The starting design was a nanobody (VHH) modelled against an Actinomycetes isochorismatase, of which the sequence here may be a single domain.

Target sequence: MNSHEVIRTEVAQVLSLRPEEIGDDHNLADLGMTSMELMGLVNRWRKRGLRVSFDTLVEKPTLAAWVDHLEAVS

Starting nanobody: QVQLVQSGGGLVQAGGSLRLSCAASVRISSSTLMGWYRQAPGKQRELVADILGDFLTNYADSGKGRFTISRDNAKNTVYLQMNRLKPEDTAVYYCHALNLEDPEFNAWGQGTQVTVSS

Predicted complex (target, then binder):
């Protein structure tokens, strides 16, 4: 299963970073994520049928927490 | 019904600073996008800055580097700190709140005039 690495790659693309530059516990806002970029990611994930929660992502803005949420709502 | 009450604004000389405030009548969740827009005479309303949660920001180019949006969730208030003001910043500034999960939560503040003299 590659969901963690798929999500890491998607987040990296939005931030214009390489996937290895994003640690699981990095604060994604400290890495430069904007409100617009988060809204774009959520729209993309929802188009794939995931019931993504803005509250959950914003409260824990790390790759690890986002992967956990996306797996839980798959 | 959500009400947004703005304060701050006024007349300032070029190079000066102002801080705008916008207080919400109800609790503002982390899924609520708070923003500042402005409208000069004869122009369309344009985004200045927005914030989601207390840290995911976005800034229009016109104020980037000079303006800072921030949010105090305990006070249900969003702020716009405007530094190095220019005459081109003269406009009515509007606060906006939109809950991304609840479209009924969509409100505008009353507007406040900011006038920057040369």
């Amino acid at each position: 299963m590659n969901s963690h690495e798929v999500i890491r790659t998607e987040v990296a693309q939005v931030l214009s970073l390489r996937p290895e530059e994003i640690g699981d516990d990095h604060n994604l806002a400290d890495l430069g994520m904007t409100s617009m970029e988060l809204m774009g990611l959520v729209n993309r994930w929802r188009k794939r049928g995931l019931r993504v929660s803005f509250d959950t992502l914003v409260e824990k803005p790390t790759l690890a927490a986002w992967v956990d949420h996306l797996e839980a709502v798959s | 019904q959500v009400q947004l009450v703005q304060s701050g604004g006024g007349l300032v000389q070029a190079g000066g600073s102002l801080r705008l405030s916008c207080a919400a009548s109800v609790r503002i969740s982390s899924s609520t996008l708070m923003g500042w827009y402005r409208q000069a005479p004869g122009k369309q309303r344009e985004l200045v800055a927005d914030i989601l949660g207390d840290f995911l920001t976005n800034y229009a180019d016109s104020g980037k580097g000079r303006f800072t949006i921030s949010r105090d969730n305990a006070k249900n208030t969003v702020y716009l700190q405007m530094n190095r003001l220019k005459p081109e910043d003269t406009a009515v500034y509007y606060c906006h709140a939109l809950n991304l999960e609840d479209p009924e939560f969509n409100a505008w503040g009353q507007g406040t005039q900011v006038t920057v003299s040369s």

Residues are numbered sequentially along each chain, not by an antibody scheme. All structures and changes in binding described here were predicted by computation rather than observed in experiments.

All three binding loops reached the target. In CDR1, Ser30 and Ser31 hydrogen-bonded to target Asp55, and Leu33 rested against target Met39. In CDR2, Leu52, Phe55 and Leu56 covered a largely nonpolar target surface that included Ala29, Leu38, Phe54, Val58 and Pro61. Nearby, binder Asp50 and the backbone of binder Thr57 hydrogen-bonded to target Ser35. In CDR3, Leu100 lay against target Met39 and Phe54, and Glu101 formed a salt bridge with target Arg46. Each candidate was built from the best design so far, called the reference, and compared with it.

The first candidate carried E101D, and predicted affinity increased greatly. The shorter CDR3 side chain kept the salt bridge to target Arg46 and the contacts with Phe54, while adding hydrogen bonds to target Ser53 and the backbone of Asp55. The backbone of binder Leu100 also bonded to Arg46, although binder Ser31 exchanged its hydrogen bonds to Asp55 for packing. Removing a methylene group probably placed the same negative charge where more donors could reach it. This candidate became the reference.

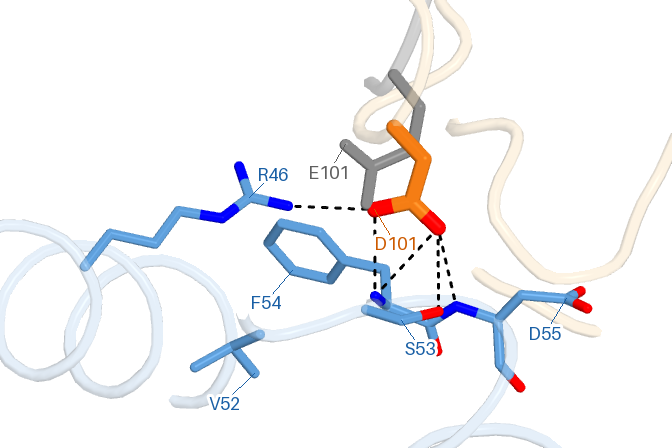
E101D is shown with the old side chain in gray, the new one in orange, and target Arg46, Ser53, Phe54 and Asp55 in blue. Here and below, any dashes link polar atoms that lie close in one sampled model; the description keeps to bonds found in a majority of the models.

S31T+T57N gave a poorer predicted binder. In CDR1, Thr31 touched target Asp55 but no longer Phe54, and neighboring Ser30 lost its contacts with target Asp55 and Val58. In CDR2, Asn57 lay against target Thr34 and Met36, but the backbone hydrogen bond to Ser35 was gone. With both loops disturbed, neither replacement could be blamed alone.

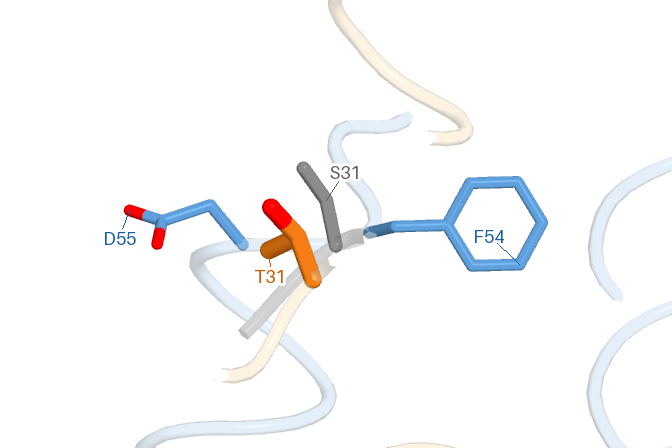
S31T is shown beside target Phe54 and Asp55.

With S31N alone, predicted affinity decreased. Asn31 packed against target Phe54 and Asp55 as serine had, but contacts disappeared elsewhere: binder Ser30 left target Val58, and the hydrogen bonds from binder Leu100 to target Arg46 and from binder Asp101 to target Ser53 were lost. The larger side chain may have nudged its neighbors out of position.

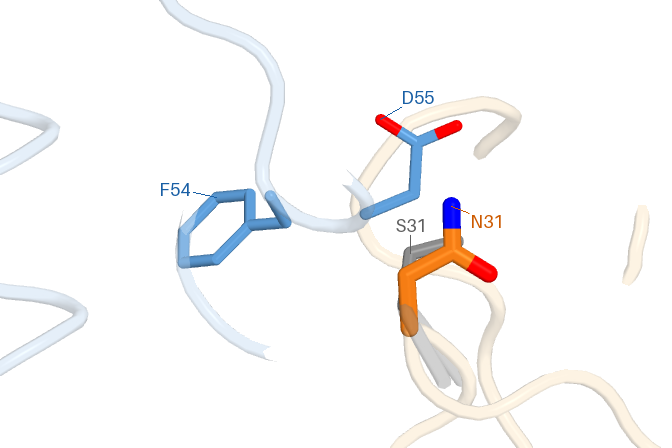
S31N is shown with target Phe54 and Asp55.

The predicted effect of L52N+D101L was strongly negative. The candidate could not be placed reliably on the target, so its contacts were unknown. It put a polar amide where binder Leu52 had covered target Phe54 and Val58, and a hydrocarbon where binder Asp101 had paired with target Arg46. Either mismatch could plausibly have been costly.

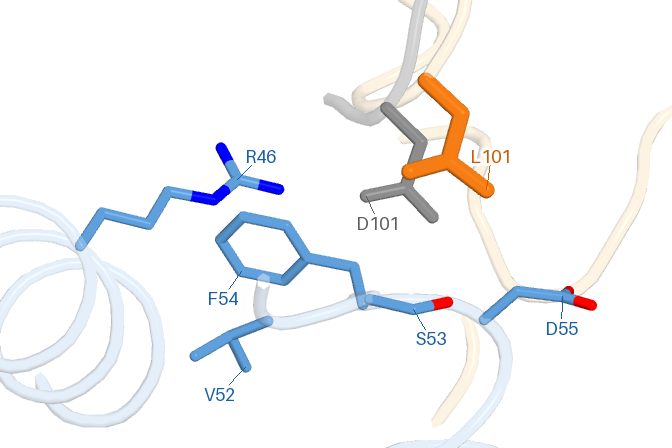
D101L is laid onto the earlier design's pose, near target Arg46, Ser53, Phe54 and Asp55.

S30L+G53L produced a much poorer predicted binder, again without a dependable model of the complex. Leucine at binder position 30 could not supply the hydroxyl that had bonded to target Asp55. Binder Gly53 had only grazed target Val58, but glycine can fit tight spaces and unusual backbone angles, so replacing it may have distorted CDR2.

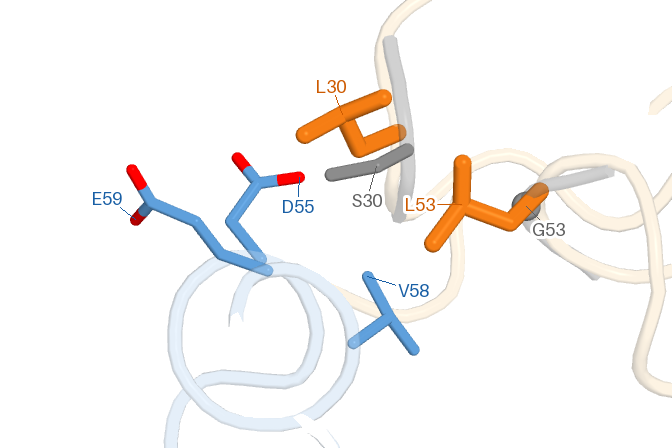
S30L and G53L are shown near target Asp55, Val58 and Glu59.

Next came S29P+F55Y, for which predicted affinity decreased sharply. Binder Ser29 had scarcely reached target Asp55, and Pro29 made no stable contact. Tyr55 kept the packing of the phenylalanine and added a hydrogen bond to the backbone of target Val58. Despite some gains elsewhere, binder Ser30 lost its contact with Val58, and binder Thr57 lost its backbone bond to target Ser35. This candidate alone could not separate the effects of the two replacements.

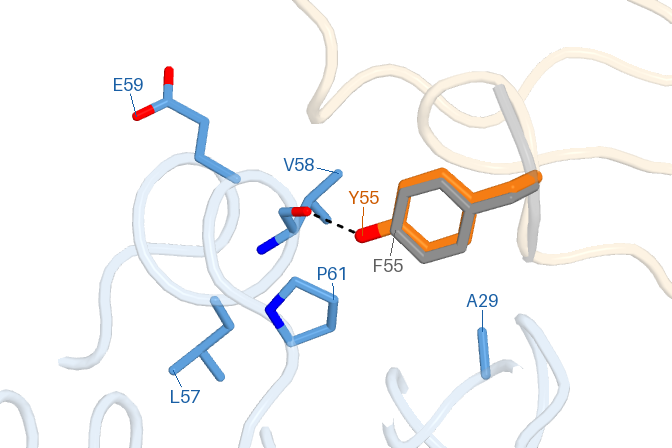
F55Y is shown among target Ala29, Val58, Glu59 and Pro61.

L100M, in CDR3, was expected to hurt binding. Methionine lay against target Met39 and Phe54 just as leucine had, and its backbone still bonded to target Arg46. The contacts therefore did not explain the result, although a more flexible side chain may cost more to hold in place.

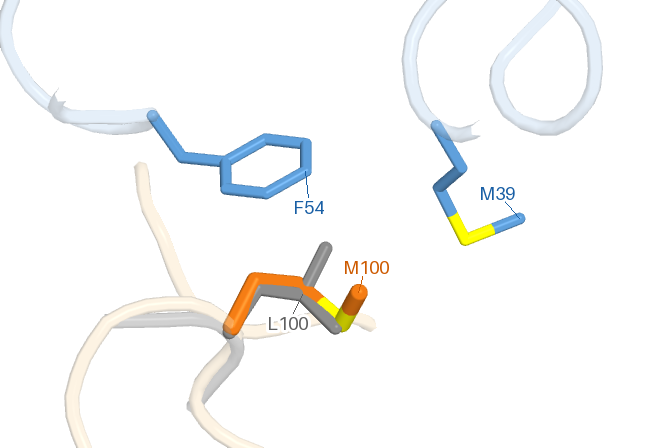
L100M is shown against target Met39 and Phe54.

The CDR1 replacement L33T caused a large decrease in predicted affinity. Leucine had rested on target Met39, whereas the shorter, more polar threonine made no lasting contact with the target. No other contact changed, which suggested that nonpolar cover for Met39 mattered considerably.

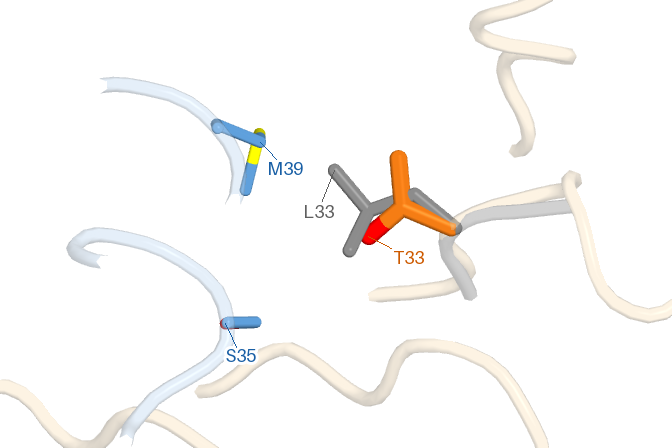
L33T is shown near target Ser35 and Met39.

F55Y on its own gave a better predicted binder. The ring still packed against target Ala29, Val58 and Pro61, and the new hydrogen bond to the backbone of Val58 apparently outweighed a lost contact between binder Leu56 and target Thr34. Because S29P+F55Y had been built on the same reference, the comparison implicated the proline, perhaps through a change in the shape of CDR1. The reference now carried E101D+F55Y.

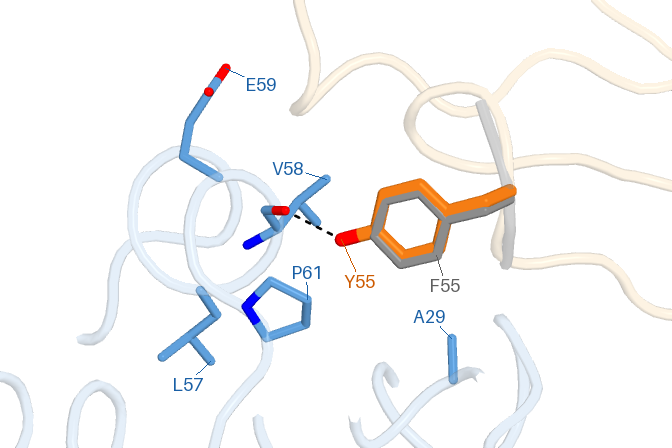
F55Y is shown with target Ala29, Leu57, Val58 and Pro61.

N58Y+D101Y had a strongly negative predicted effect, and no trustworthy binding pose emerged. Binder Asn58 had touched target Met36, while binder Asp101 had held the polar network around target Arg46 and Ser53. Loss of that carboxylate was the likelier cause, as it was shared with L52N+D101L, but neither candidate isolated it.

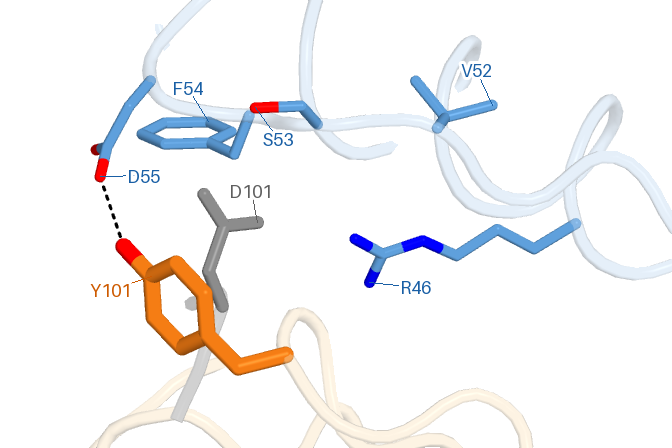
D101Y is shown with target Arg46, Ser53, Phe54 and Asp55.

With Y55L+L56F, at adjacent CDR2 positions, predicted affinity increased. Leu55 gave up the tyrosine's hydrogen bond and touched only target Ala29. Phe56, however, kept the leucine's contacts with target Ala29, Met33 and Ser35 and extended to Thr34, Leu38, Val58 and Pro61. Binder Leu52 also reached Leu38. An aromatic ring seemed to fill this surface better from position 56, where it took over the packing surrendered at 55. Both replacements joined E101D in the reference.

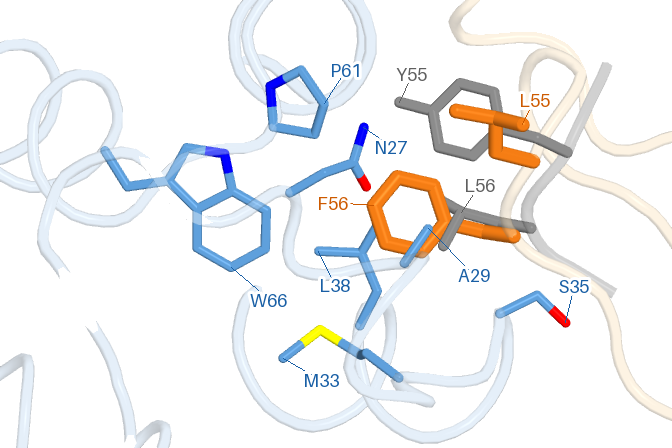
Y55L and L56F are shown among target Ala29, Met33, Ser35, Leu38 and Pro61.

N58H left predicted affinity essentially unchanged. In the reference, binder Asn58 only brushed target Thr34, Ser35 and Met36. Histidine packed more definitely against Met36, but this contact apparently added little, and the replacement was not kept.

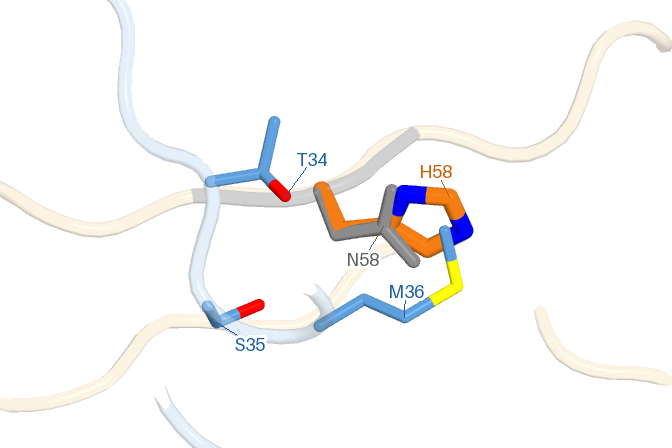
N58H is shown beside target Thr34, Ser35 and Met36.

F56P made a poorer predicted binder. Proline touched target Ala29, Gly32, Met33 and Thr34 but lost Ser35, Leu38, Val58 and Pro61. Binder Leu52 moved off target Leu38 and Phe54, and the backbone bond between binder Thr57 and target Ser35 disappeared. The small, rigid residue probably both underfilled the site and bent the loop.

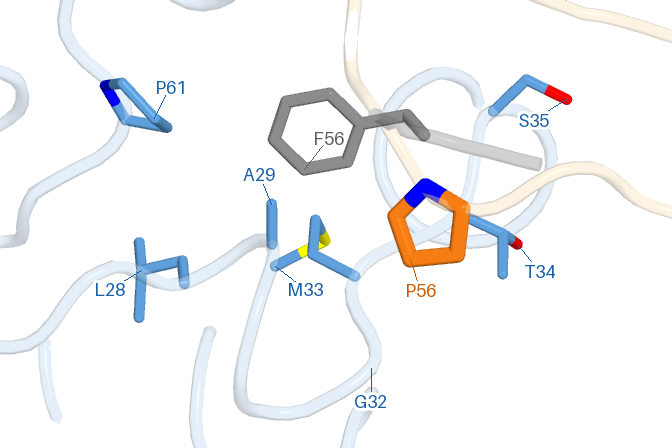
F56P is shown with target Ala29, Gly32, Met33, Thr34 and Ser35.

For L100K, the predicted effect was negative. Lysine still lay along target Met39 and Phe54, but its backbone no longer bonded to target Arg46, and adjacent Asp101 lost its hydrogen bond to the backbone of target Phe54. A positive charge was probably ill suited to a nonpolar patch close to an arginine.

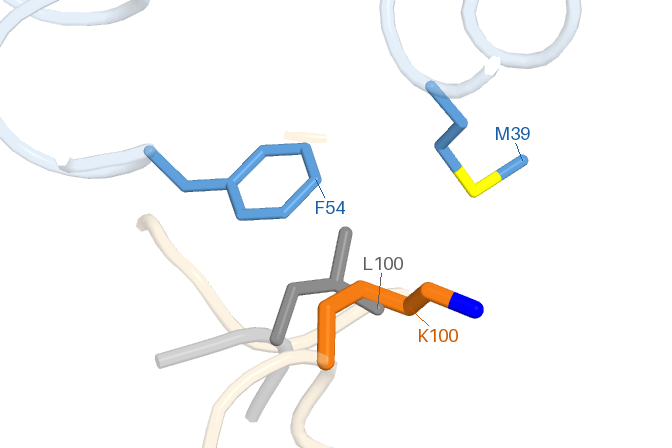
L100K is shown against target Met39 and Phe54.

F56I+N58Q was expected to hurt. Of the broad target surface under the phenylalanine, Ile56 retained only Thr34 and Ser35. Binder Leu52 and Leu55 also lost target Leu38 and Ala29, respectively, while Gln58 packed against target Met36. Since a similar Met36 contact had been neutral in N58H, the missing ring was the more plausible cause.

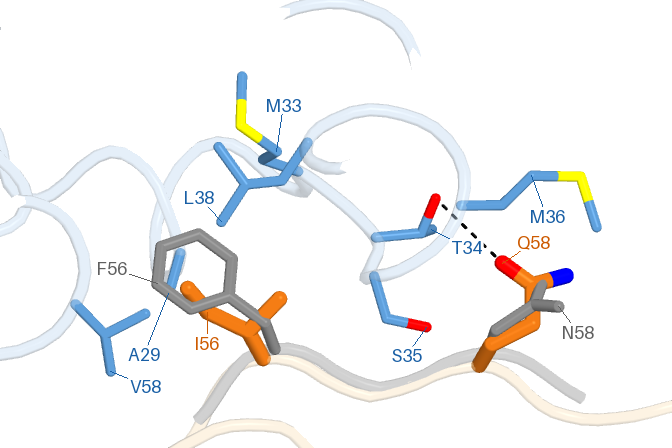
F56I and N58Q are shown near target Ala29, Thr34, Ser35, Met36 and Leu38.

Predicted affinity decreased with F56L+T57S. Ser57 preserved the backbone bond to target Ser35, and Leu56 kept much of the ring's packing but fell short of target Val58 and Pro61. Binder Leu52 again lost target Leu38. With leucine at both 55 and 56, no ring remained to reach Pro61, which may explain the result, though a contribution from the serine could not be excluded.

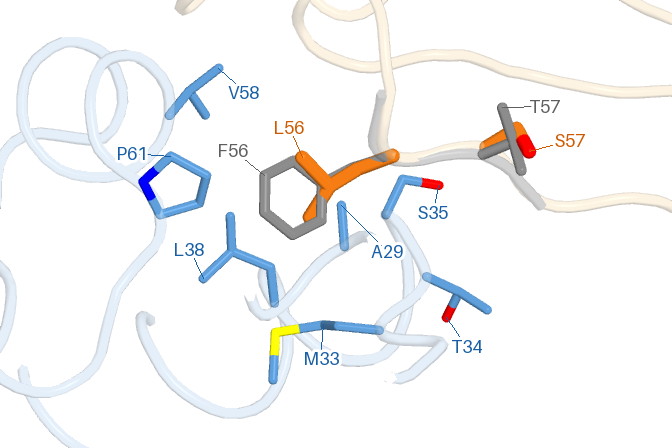
F56L and T57S are shown with target Ala29, Ser35, Leu38, Val58 and Pro61.

T57F+L100V yielded a far poorer predicted binder. Phe57 maintained the backbone bond to target Ser35, but the shorter Val100 kept only target Phe54, losing Met39 and the bond to Arg46. In CDR1, Ser30 lost its contacts with target Val58 and Glu59. Insufficient reach at position 100 was a reasonable explanation, although the bulky residue at 57 might also have shifted the nanobody.

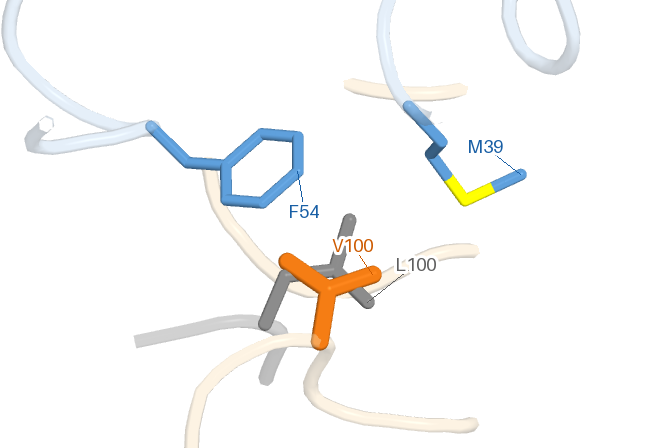
L100V is shown near target Met39 and Phe54.

S31Y had a negative predicted effect. Tyrosine touched target Phe54 and Asp55 as serine had, and binder Phe56 gained a contact with target Trp66. However, binder Ser30 came away from target Val58, and binder Leu100 lost its backbone bond to target Arg46. The same losses had accompanied S31N, suggesting that extra bulk here unsettled the surrounding interface.

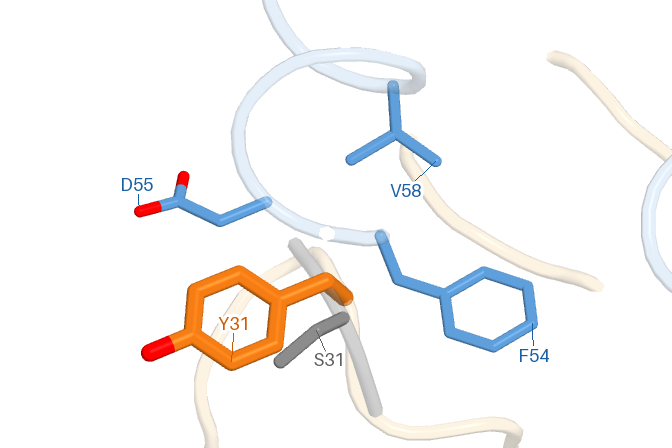
S31Y is shown beside target Phe54, Asp55 and Val58.

The best design overall was therefore F55L+L56F+E101D, counted from the starting sequence. It was a much better predicted binder than the start, and its interface was modelled with confidence.

Final nanobody: QVQLVQSGGGLVQAGGSLRLSCAASVRISSSTLMGWYRQAPGKQRELVADILGDLFTNYADSGKGRFTISRDNAKNTVYLQMNRLKPEDTAVYYCHALNLDDPEFNAWGQGTQVTVSS

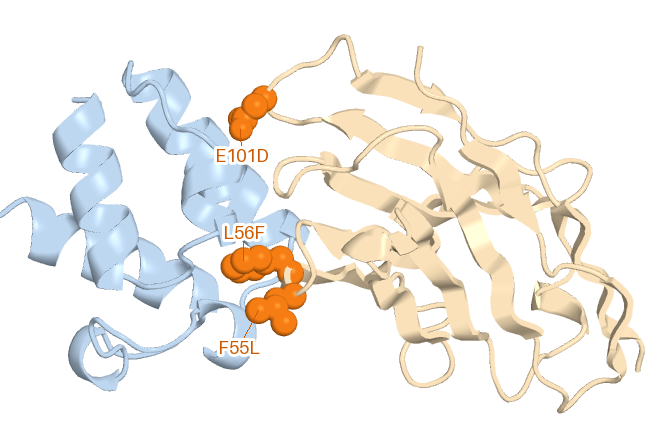
The whole final complex is shown with the target in pale blue, the binder in pale orange, and the side chains changed by F55L, L56F and E101D as orange spheres.

For this target, the predictions favored a short acidic anchor beside well-fitted nonpolar packing. The anchor was aspartate at binder position 101, which engaged target Arg46, Ser53 and the backbone of Phe54 and Asp55. Leucines at binder positions 33 and 100 covered target Met39, and binder Leu52 lay across target Leu38, Phe54 and Val58. The surface running from target Ala29 to Pro61 favored an aromatic ring, best supplied by binder Phe56 with leucine at 55. Small serines at binder positions 30 and 31 suited the region around target Asp55, while binder Asp50 and the backbone of Thr57 held target Ser35. Binder position 58 tolerated histidine without benefit.

The predictions disfavored larger residues at binder position 31, a short polar residue at 33, a smaller residue in place of the ring at 56, and flexible or charged substitutes for Leu100. On the less direct evidence of paired replacements, they also argued against proline at 29, added bulk at 30 and 53, a polar residue at 52, a shorter side chain at 100, and loss of the negative charge at 101.